Target, dihydroneopterin aldolase from Chlamydiia (possibly one domain of the protein): MLGIVGFKNYRLSCIIGVYPYERKHPQELSIDVCYEIDFALITLSDDLSKAVCYASLAEFCSQVAQEGAYQMLETLAHELVLKLADKFSLHWVKVMIRKEKAISLASCTFVELEYGNRLST
Starting antibody Fv, VH then VL: VH: EVQLVESGGGLVQPGGSLRLSCSASGFTFNNYDMHWVRQVPGKGLVWISFTDEDGVETAYADSVRGRFIISRDNAKNTLYLEMNNLRGEDTAVYYCAREFFGLADWGQGTLVTVSS VL: DIQLTQSPDSLAVSLGERATINCKSSQSLLNSLNRINKLNWYQQRPGQPPRLLIHWASLRASGVPDRFSGSGFGTDFTLTITSLQAEDVAIYYCQQSLSKPWTFGQGTKLEIK

A model of the two together, with the target as the first chain:
Amino acid sequence: MLGIVGFKNYRLSCIIGVYPYERKHPQELSIDVCYEIDFALITLSDDLSKAVCYASLAEFCSQVAQEGAYQMLETLAHELVLKLADKFSLHWVKVMIRKEKAISLASCTFVELEYGNRLST
Amino acid sequence: EVQLVESGGGLVQPGGSLRLSCSASGFTFNNYDMHWVRQVPGKGLVWISFTDEDGVETAYADSVRGRFIISRDNAKNTLYLEMNNLRGEDTAVYYCAREFFGLADWGQGTLVTVSS
Amino acid sequence: DIQLTQSPDSLAVSLGERATINCKSSQSLLNSLNRINKLNWYQQRPGQPPRLLIHWASLRASGVPDRFSGSGFGTDFTLTITSLQAEDVAIYYCQQSLSKPWTFGQGTKLEIK
Repeated sequence: MLGIVGFKNYRLSCIIGVYPYERKHPQELSIDVCYEIDFALITLSDDLSKAVCYASLAEFCSQVAQEGAYQMLETLAHELVLKLADKFSLHWVKVMIRKEKAISLASCTFVELEYGNRLST
Repeated sequence: EVQLVESGGGLVQPGGSLRLSCSASGFTFNNYDMHWVRQVPGKGLVWISFTDEDGVETAYADSVRGRFIISRDNAKNTLYLEMNNLRGEDTAVYYCAREFFGLADWGQGTLVTVSS
Repeated sequence: DIQLTQSPDSLAVSLGERATINCKSSQSLLNSLNRINKLNWYQQRPGQPPRLLIHWASLRASGVPDRFSGSGFGTDFTLTITSLQAEDVAIYYCQQSLSKPWTFGQGTKLEIK
């Protein structure tokens, strides 16, 4: 039994963008992450040690964004989805990254990217 | 271009110590788990140790646990292996490797010879 | 520790032909989250460091020609090299990344007949 888990609206502060003021002043991003797991493998034991800790995934997202100090959201999303898949052995993962106030009449600009293939039928 | 360059190998007497270094470039070093793998000349590959991105989690092969210490300095983009109480069976080429969907990038290796 | 046994220990194959290398694990290599097999394949040419060929049993690493393919499930895995070329002369290792300590198979030496 395959299902999707994850978190929404994880907020982090990092250097992102191309403009001189963006290179000097951290900006807040909001990140959603979801991935597919096999519930039959996890729920048989009700064992937390067999599940991926959401705090660990979120902390890793912060690390990648902060260490990368990327110019484009697209680059951050590409790096993040690959590193999450590798680090946590996720056969499918999707990220959405939102940057607020980039356009005055829009609530945010965003990038959504996924890696891998869903195994659900 | 990902590059990993090991150094610090050489000849050492049994019971002696050596510190290997691995200099990394061409990628964001702080974002990857790093590993040491050794190979006795003419023999197969043997995994030795790893450390995670911030150097907090480590693990060791039984043959080196308690004698070898893996560490990293993320400010210098460098991985280390401190080898203590060296034995003849520790004679090998030591490789530094980056984890990214397996051991995706390897150095050229540095030879450690433990001999009286 | 998870033990990996490769077969054969060595083989000789004519240029352009198919080579098959097997790896058997002492226990299942399926991870706890999904049905990913944590089995990798490496090539080591004489005098060179190892090169990752395949990860998660069947996914080719960047830059690896499509004549290399991997398959398998649980405990039984196969590396297949089609259209064998001279540069494929090497020792091939399987490796599990399911649990520490990570372990390699003993290696399979591939030669041109």

The target is an enzyme of folate biosynthesis. Binder residues are marked VH or VL and numbered sequentially along each chain; residues without a chain label belong to the target. No experimental measurements are used: the structures and the binding effects are both computational predictions.

In the starting model, VH covers a mostly helical face. N30, N31, Y32 and D33 in CDR-H1 and E53 in CDR-H2 meet Q63, E67, K83 and K87, while F100 and F101 in CDR-H3 cover L82, A85, D86 and Y115. VL uses a long CDR-L1 to reach strand residues I37 and D38, helix residue K50, and the loop residues V52, S89 and H91. W56 in CDR-L2 lies over S89 and L90.

Trial 1 combines VH E53Y, VH D54N and VL L33F. It scores far below the starting design. E53 forms a salt bridge with K87, D54 has no steady contact, and L33 fills a greasy pocket of I37, A51 and V52 while its backbone hydrogen-bonds to the backbone of D38. The model cannot place the variant reliably, so its new contacts are unknown. Loss of the charge pairing with K87 may contribute, but the three mutations are not separated.

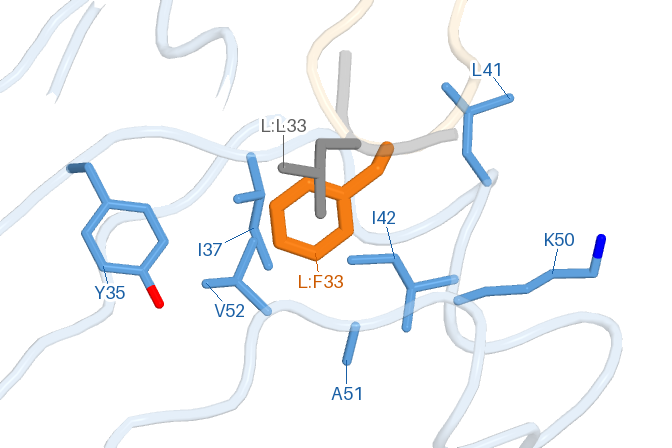
VL L33F (old side chain gray, new one orange, target residues blue), laid onto the earlier design's pose near I37, L41, K50 and V52. In every panel, a dashed line is a polar contact in that particular model; the text goes by what most predictions agree on, which may be fewer bonds.

Trial 2 tests VH F101K, VL N31I and VL L33W. The combination is predicted to destabilize the complex strongly. F101 sits in CDR-H3 against L82, A85, D86 and Y115, and its backbone hydrogen-bonds to D86. The side chain of VL N31 hydrogen-bonds to the backbone of S89, and L33 occupies the pocket already described. No trustworthy pose emerges. Lysine probably suits the greasy part of the F101 site poorly, and isoleucine cannot replace the asparagine's hydrogen bond.

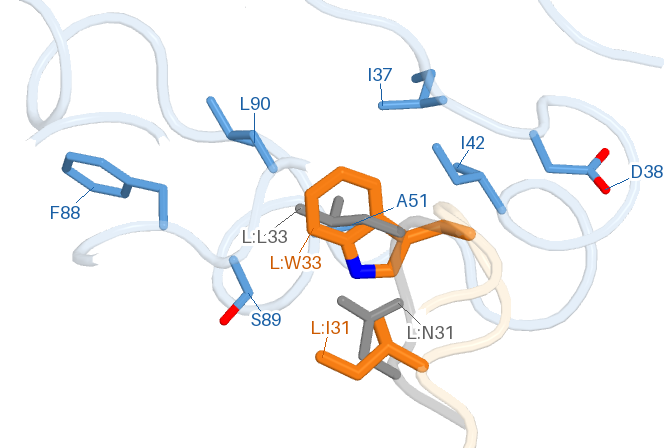
VL L33W and VL N31I, with target residues I37, D38, S89 and L90.

Trial 3 pairs VL S32D with VL I36R, both in CDR-L1. It is expected to reduce affinity sharply. S32 rests on K50 and I36 on H91; the variant's own contacts cannot be read with confidence. An acidic residue near K50 looks favorable on charge alone, so the contacts do not explain a penalty there. At position 36, a plausible cost is swapping a greasy side chain for a long charged one.

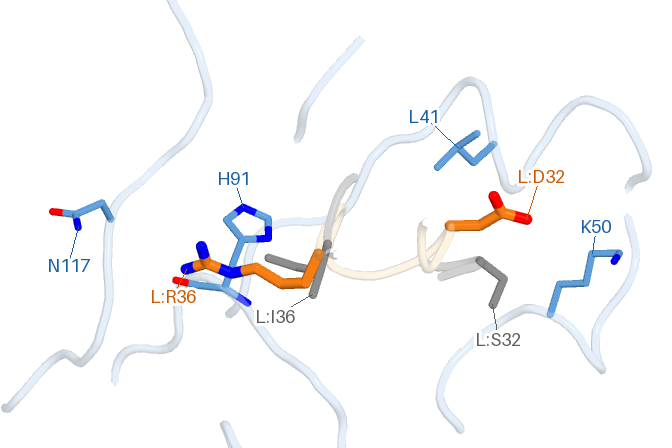
VL I36R and VL S32D, laid onto the earlier design's pose beside L41, K50 and H91.

Trial 4 makes two conservative changes, VH D33E and VH F101Y. The pair nevertheless scores far below the best design so far. D33 forms a salt bridge with K87, and glutamate keeps that charge on a longer side chain. Tyrosine keeps the aromatic ring of F101 but adds a hydroxyl. Neither new side chain is placed reliably; the added polarity beside L82 and A85 may be unwelcome.

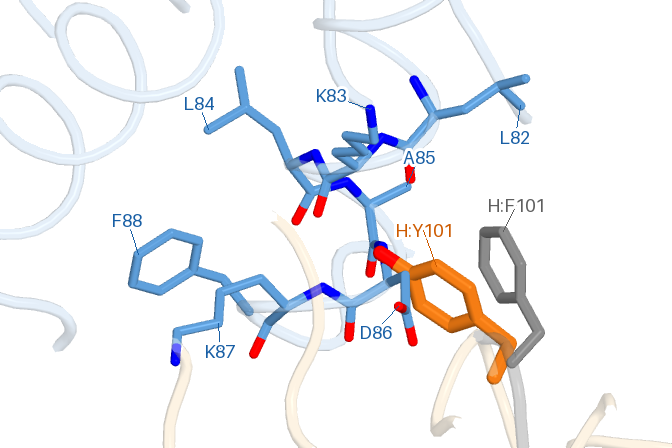
VH F101Y, laid onto the earlier design's pose among L82, A85, D86 and K87.

Trial 5 joins VH F100Y, VL N31I and VL N34D. A large loss of affinity is expected. F100 packs against L82 and D86. VL N31 and N34 both reach the backbone of S89 through side-chain hydrogen bonds, and N34 also hydrogen-bonds to H91 and packs against it. The variant has no dependable pose. Exchanging N31's amide for a hydrocarbon removes one polar partner, which may be part of the cost.

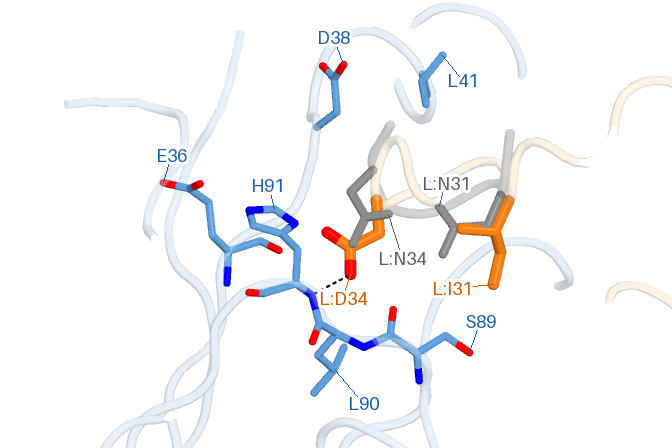
VL N34D and VL N31I, with D38, S89, L90 and H91.

Trial 6 returns to VH F100Y, now with VL I36T. It is again predicted to destabilize the complex by a wide margin. F100 leans on L82 and D86, I36 on H91, and the model does not settle on an arrangement for their replacements. Both mutations add a hydroxyl where a purely greasy side chain stood, a likely disadvantage, though their shares cannot be divided.

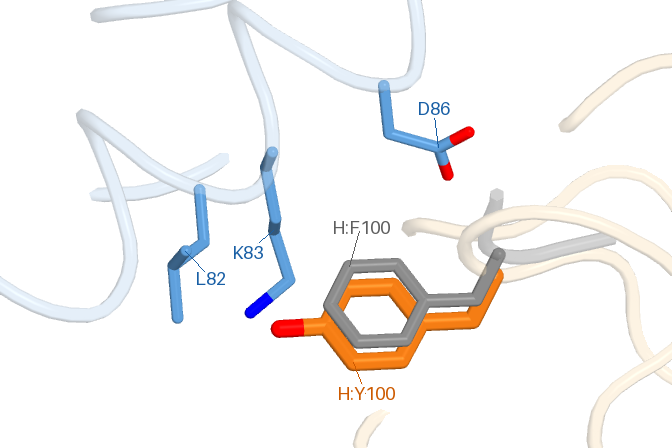
VH F100Y, with L82, K83 and D86.

Trial 7 brings together VH Y32M, VH E99I and VL L33F. The result falls far below the best design so far. Y32 hydrogen-bonds to K83 and packs on it; E99 lies near D86, a like charge; L33 sits in the I37, A51 and V52 pocket. Removing E99's charge might be expected to help, yet no reliable pose follows. Methionine cannot supply the tyrosine's hydroxyl, one possible reason for the loss.

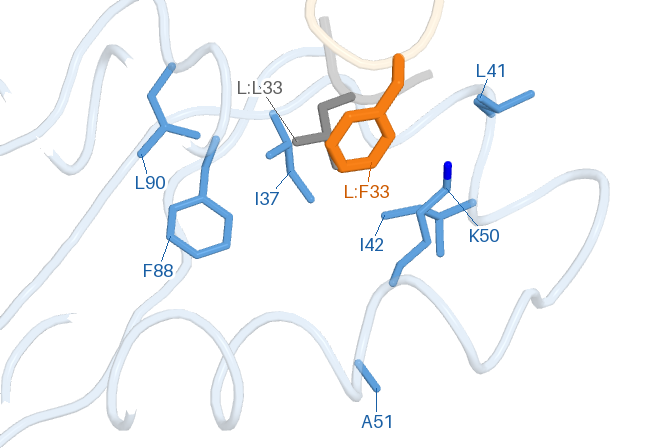
VL L33F, with I37, L41, I42 and L90.

Trial 8 mutates VL S32L and VL N34F. It is expected to reduce affinity greatly, although this time the contacts can be seen. L32 gives up K50 for slight contact with D38 and L41. F34 spreads over Y35, I37, V52, S89, L90 and H91, with a backbone hydrogen bond to H91. Nearby, I36 gains S89 and L33 loses V52. The broader greasy contact apparently does not repay the lost side-chain hydrogen bonds of N34.

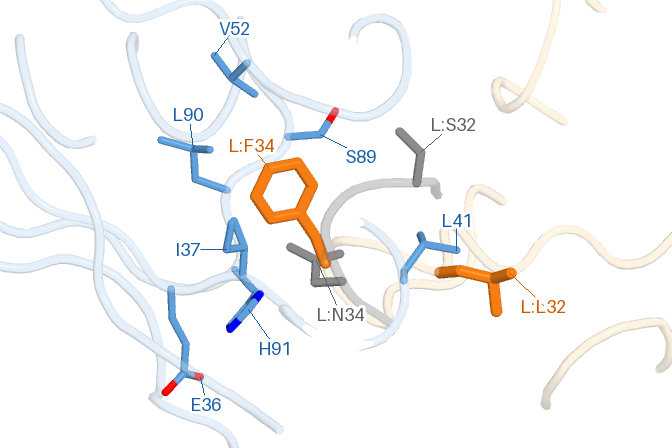
VL N34F and VL S32L, with I37, L41, V52, S89 and H91.

Trial 9 changes neighboring CDR-L1 residues, VL N34Y and VL R35Y. The complex is predicted to be strongly destabilized. N34 hydrogen-bonds to the backbone of S89 and to H91, while R35 forms a salt bridge with D38. No placement of the two tyrosines can be trusted. Tyrosine carries no positive charge to pair with D38, so losing that salt bridge is a reasonable, if unisolated, explanation.

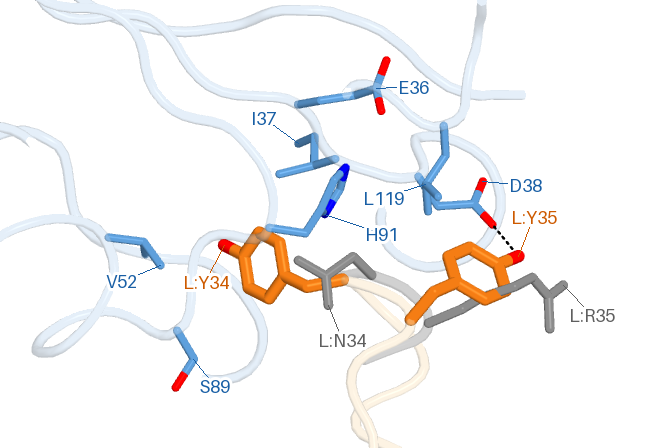
VL N34Y and VL R35Y, with D38, S89, H91 and L119.

Trial 10 combines VH E53Y, VL L33F and VL N37M. It scores above the best design so far and replaces it. Y53 exchanges the salt bridge for packing on F60, Q63 and K87. F33 packs on I37, I42, V52 and L90 and keeps the backbone pairing with D38. M37, like N37, has no steady contact. L30 gains L41, while N34 loses its contacts with H91. The larger aromatic surfaces probably help, but no single mutation can claim the gain. The first two also appear in trial 1, with D54N in place of N37M, and the contacts do not explain the opposite result.

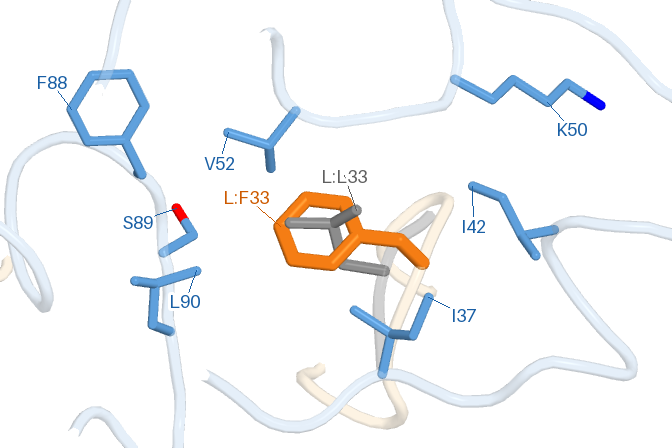
VL L33F, with I37, I42, V52 and L90.

Trial 11, built on that design, tests VH T28I and VH Y53M. It is expected to reduce affinity sharply. T28 only grazes E67, whereas Y53 packs on F60, Q63 and K87. The variant's contacts cannot be assigned. Methionine is greasy but lacks the aromatic ring, which may matter beside F60.

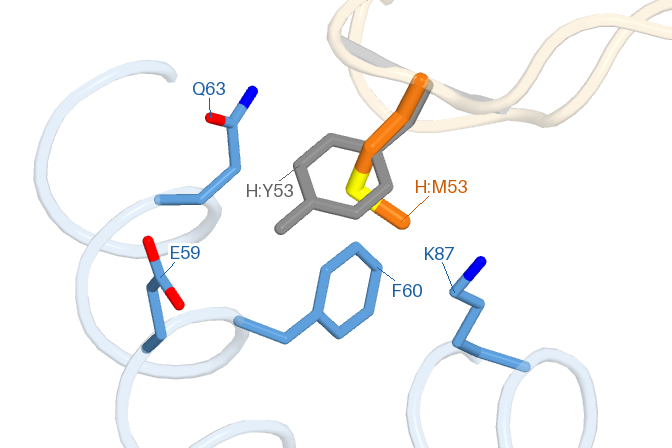
VH Y53M, laid onto the earlier design's pose near E59, F60, Q63 and K87.

Trial 12 pairs VL S32R with VL I36V. It scores far below the best design so far. The S32 side chain now hydrogen-bonds to the backbone of K50 and also packs there, while I36 lies on H91. The model offers no firm pose for the variant. Arginine brings a positive charge towards K50, a likely source of repulsion; valine is merely a smaller greasy residue, and its effect is not isolated.

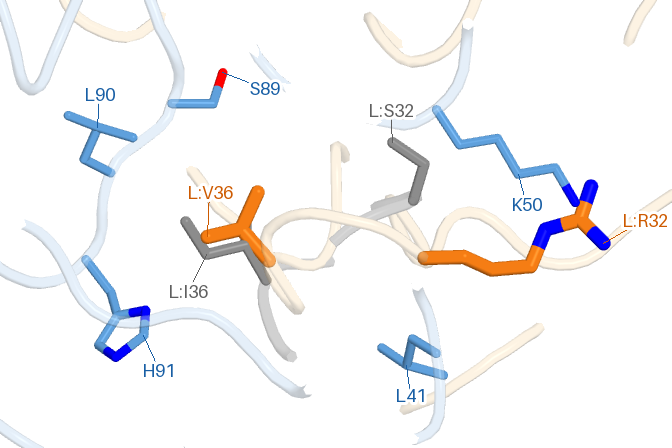
VL S32R and VL I36V, laid onto the earlier design's pose near K50, S89 and H91.

Trial 13 makes VH D33S and VH D54N. The pair is predicted to stabilize the complex, and it becomes the best design so far. D33 gives up its salt bridge with K87, and S33 makes no steady contact; position 54 has none before or after. The listed contacts therefore do not explain the gain, nor do they show which mutation supplies it.

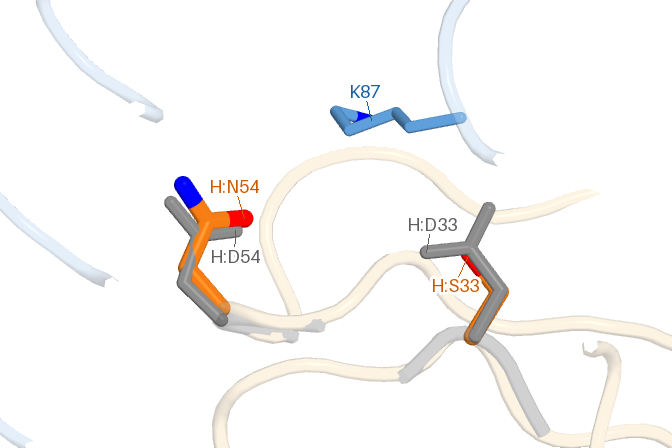
VH D33S and VH D54N, with K87.

Trial 14 introduces VH N31Y and VH Y53K. It scores below the best design so far, though less drastically than many variants. Y31 packs on F60 and E67 and hydrogen-bonds to Q63 and E67, but K53 sits close to K87. As the pose shifts, N30 loses its hydrogen bonds to Q63 and E67, and Y32 its packing on K83. T28 gains a hydrogen bond to E67, and VL H55 gains contact with Y115. Repulsion between the two lysines plausibly outweighs these gains.

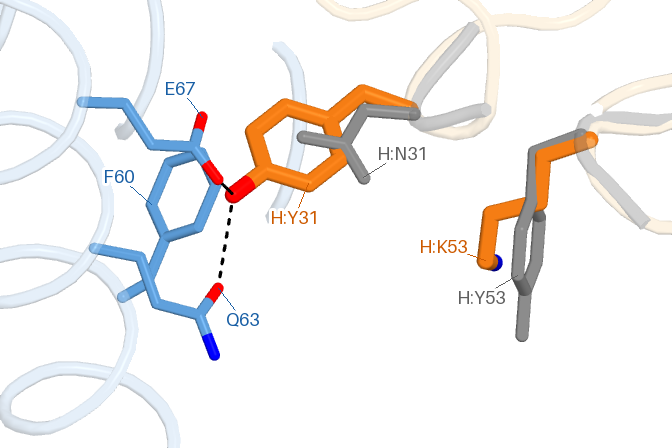
VH N31Y and VH Y53K, with the old binder laid onto the new pose, near F60, Q63 and E67.

Trial 15 joins VH D52N and VL I36F. A large drop in affinity is expected. D52 forms a salt bridge with K87, and N52 finds no steady contact. I36 packs on S89, L90 and H91; F36 keeps H91 but otherwise turns to L2, I37, D38 and L119 in a different pose. Losing the charge pairing with K87 is a likely cost, alongside whatever the larger ring contributes.

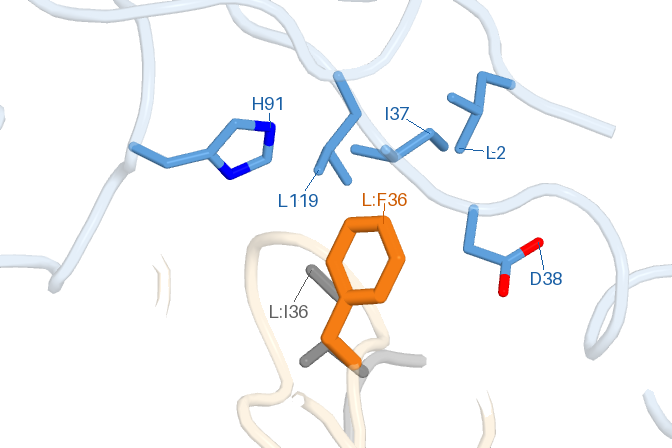
VL I36F, with the old binder laid onto the new pose, near L2, I37, D38, H91 and L119.

Trial 16 tests VH N30K and VH Y53L. It is predicted to destabilize the complex severely. K30 retains the backbone hydrogen bond to Q63 and the packing on E67, but not the side-chain hydrogen bond to E67. L53 holds only F60, losing Q63 and K87, and VL I36 loses L90. The smaller, non-aromatic side chain at position 53 probably covers too little of this patch.

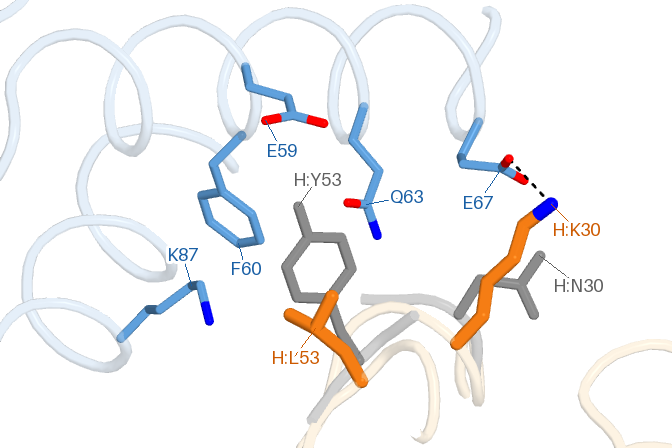
VH Y53L and VH N30K, with F60, Q63, E67 and K87.

The best design overall is therefore the one from trial 13, carrying VH D33S, E53Y and D54N with VL L33F and N37M. It is predicted to bind far better than the start.

Final design, VH then VL: VH: EVQLVESGGGLVQPGGSLRLSCSASGFTFNNYSMHWVRQVPGKGLVWISFTDYNGVETAYADSVRGRFIISRDNAKNTLYLEMNNLRGEDTAVYYCAREFFGLADWGQGTLVTVSS VL: DIQLTQSPDSLAVSLGERATINCKSSQSLLNSFNRIMKLNWYQQRPGQPPRLLIHWASLRASGVPDRFSGSGFGTDFTLTITSLQAEDVAIYYCQQSLSKPWTFGQGTKLEIK

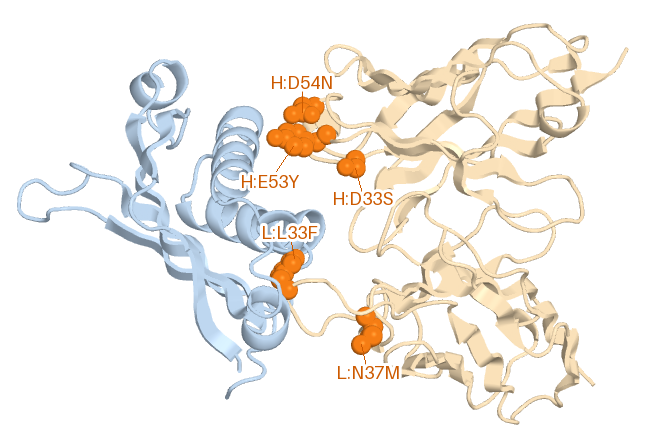
The whole final complex, target pale blue and binder pale orange, with the side chains that differ from the start as orange spheres.

On the VH side, the predictions favor an aromatic residue at 53 over F60, Q63 and K87; methionine, lysine and leucine all fare worse there, each alongside another mutation. They also favor keeping D52 to pair with K87, and N30 to hold Q63 and E67. D33 appears dispensable once Y53 is present, at least together with D54N. In CDR-H3, phenylalanine looks best at 100 and 101, against L82, A85, D86 and Y115; tyrosine at either position, or lysine at 101, appears only in losing combinations.

On the VL side, position 33 wants a greasy side chain for the pocket around I37 and V52. Phenylalanine belongs to the best design but also to two failures, so its benefit depends on context. The predictions favor a small polar serine at 32 by K50, asparagine at 34 for the backbone of S89, and arginine at 35 for D38. Isoleucine at 36 suits S89, L90 and H91 better than any replacement tried, whether smaller, larger, polar or charged, though always in company.

What to avoid, on these predictions, is positive charge near K50 or K87, added polarity on the CDR-H3 phenylalanines, and bulk at VL 34 that sacrifices its hydrogen bonds. E99 remains near the like-charged D86, and its one replacement, tested in a failing trio, leaves open whether that position can be improved.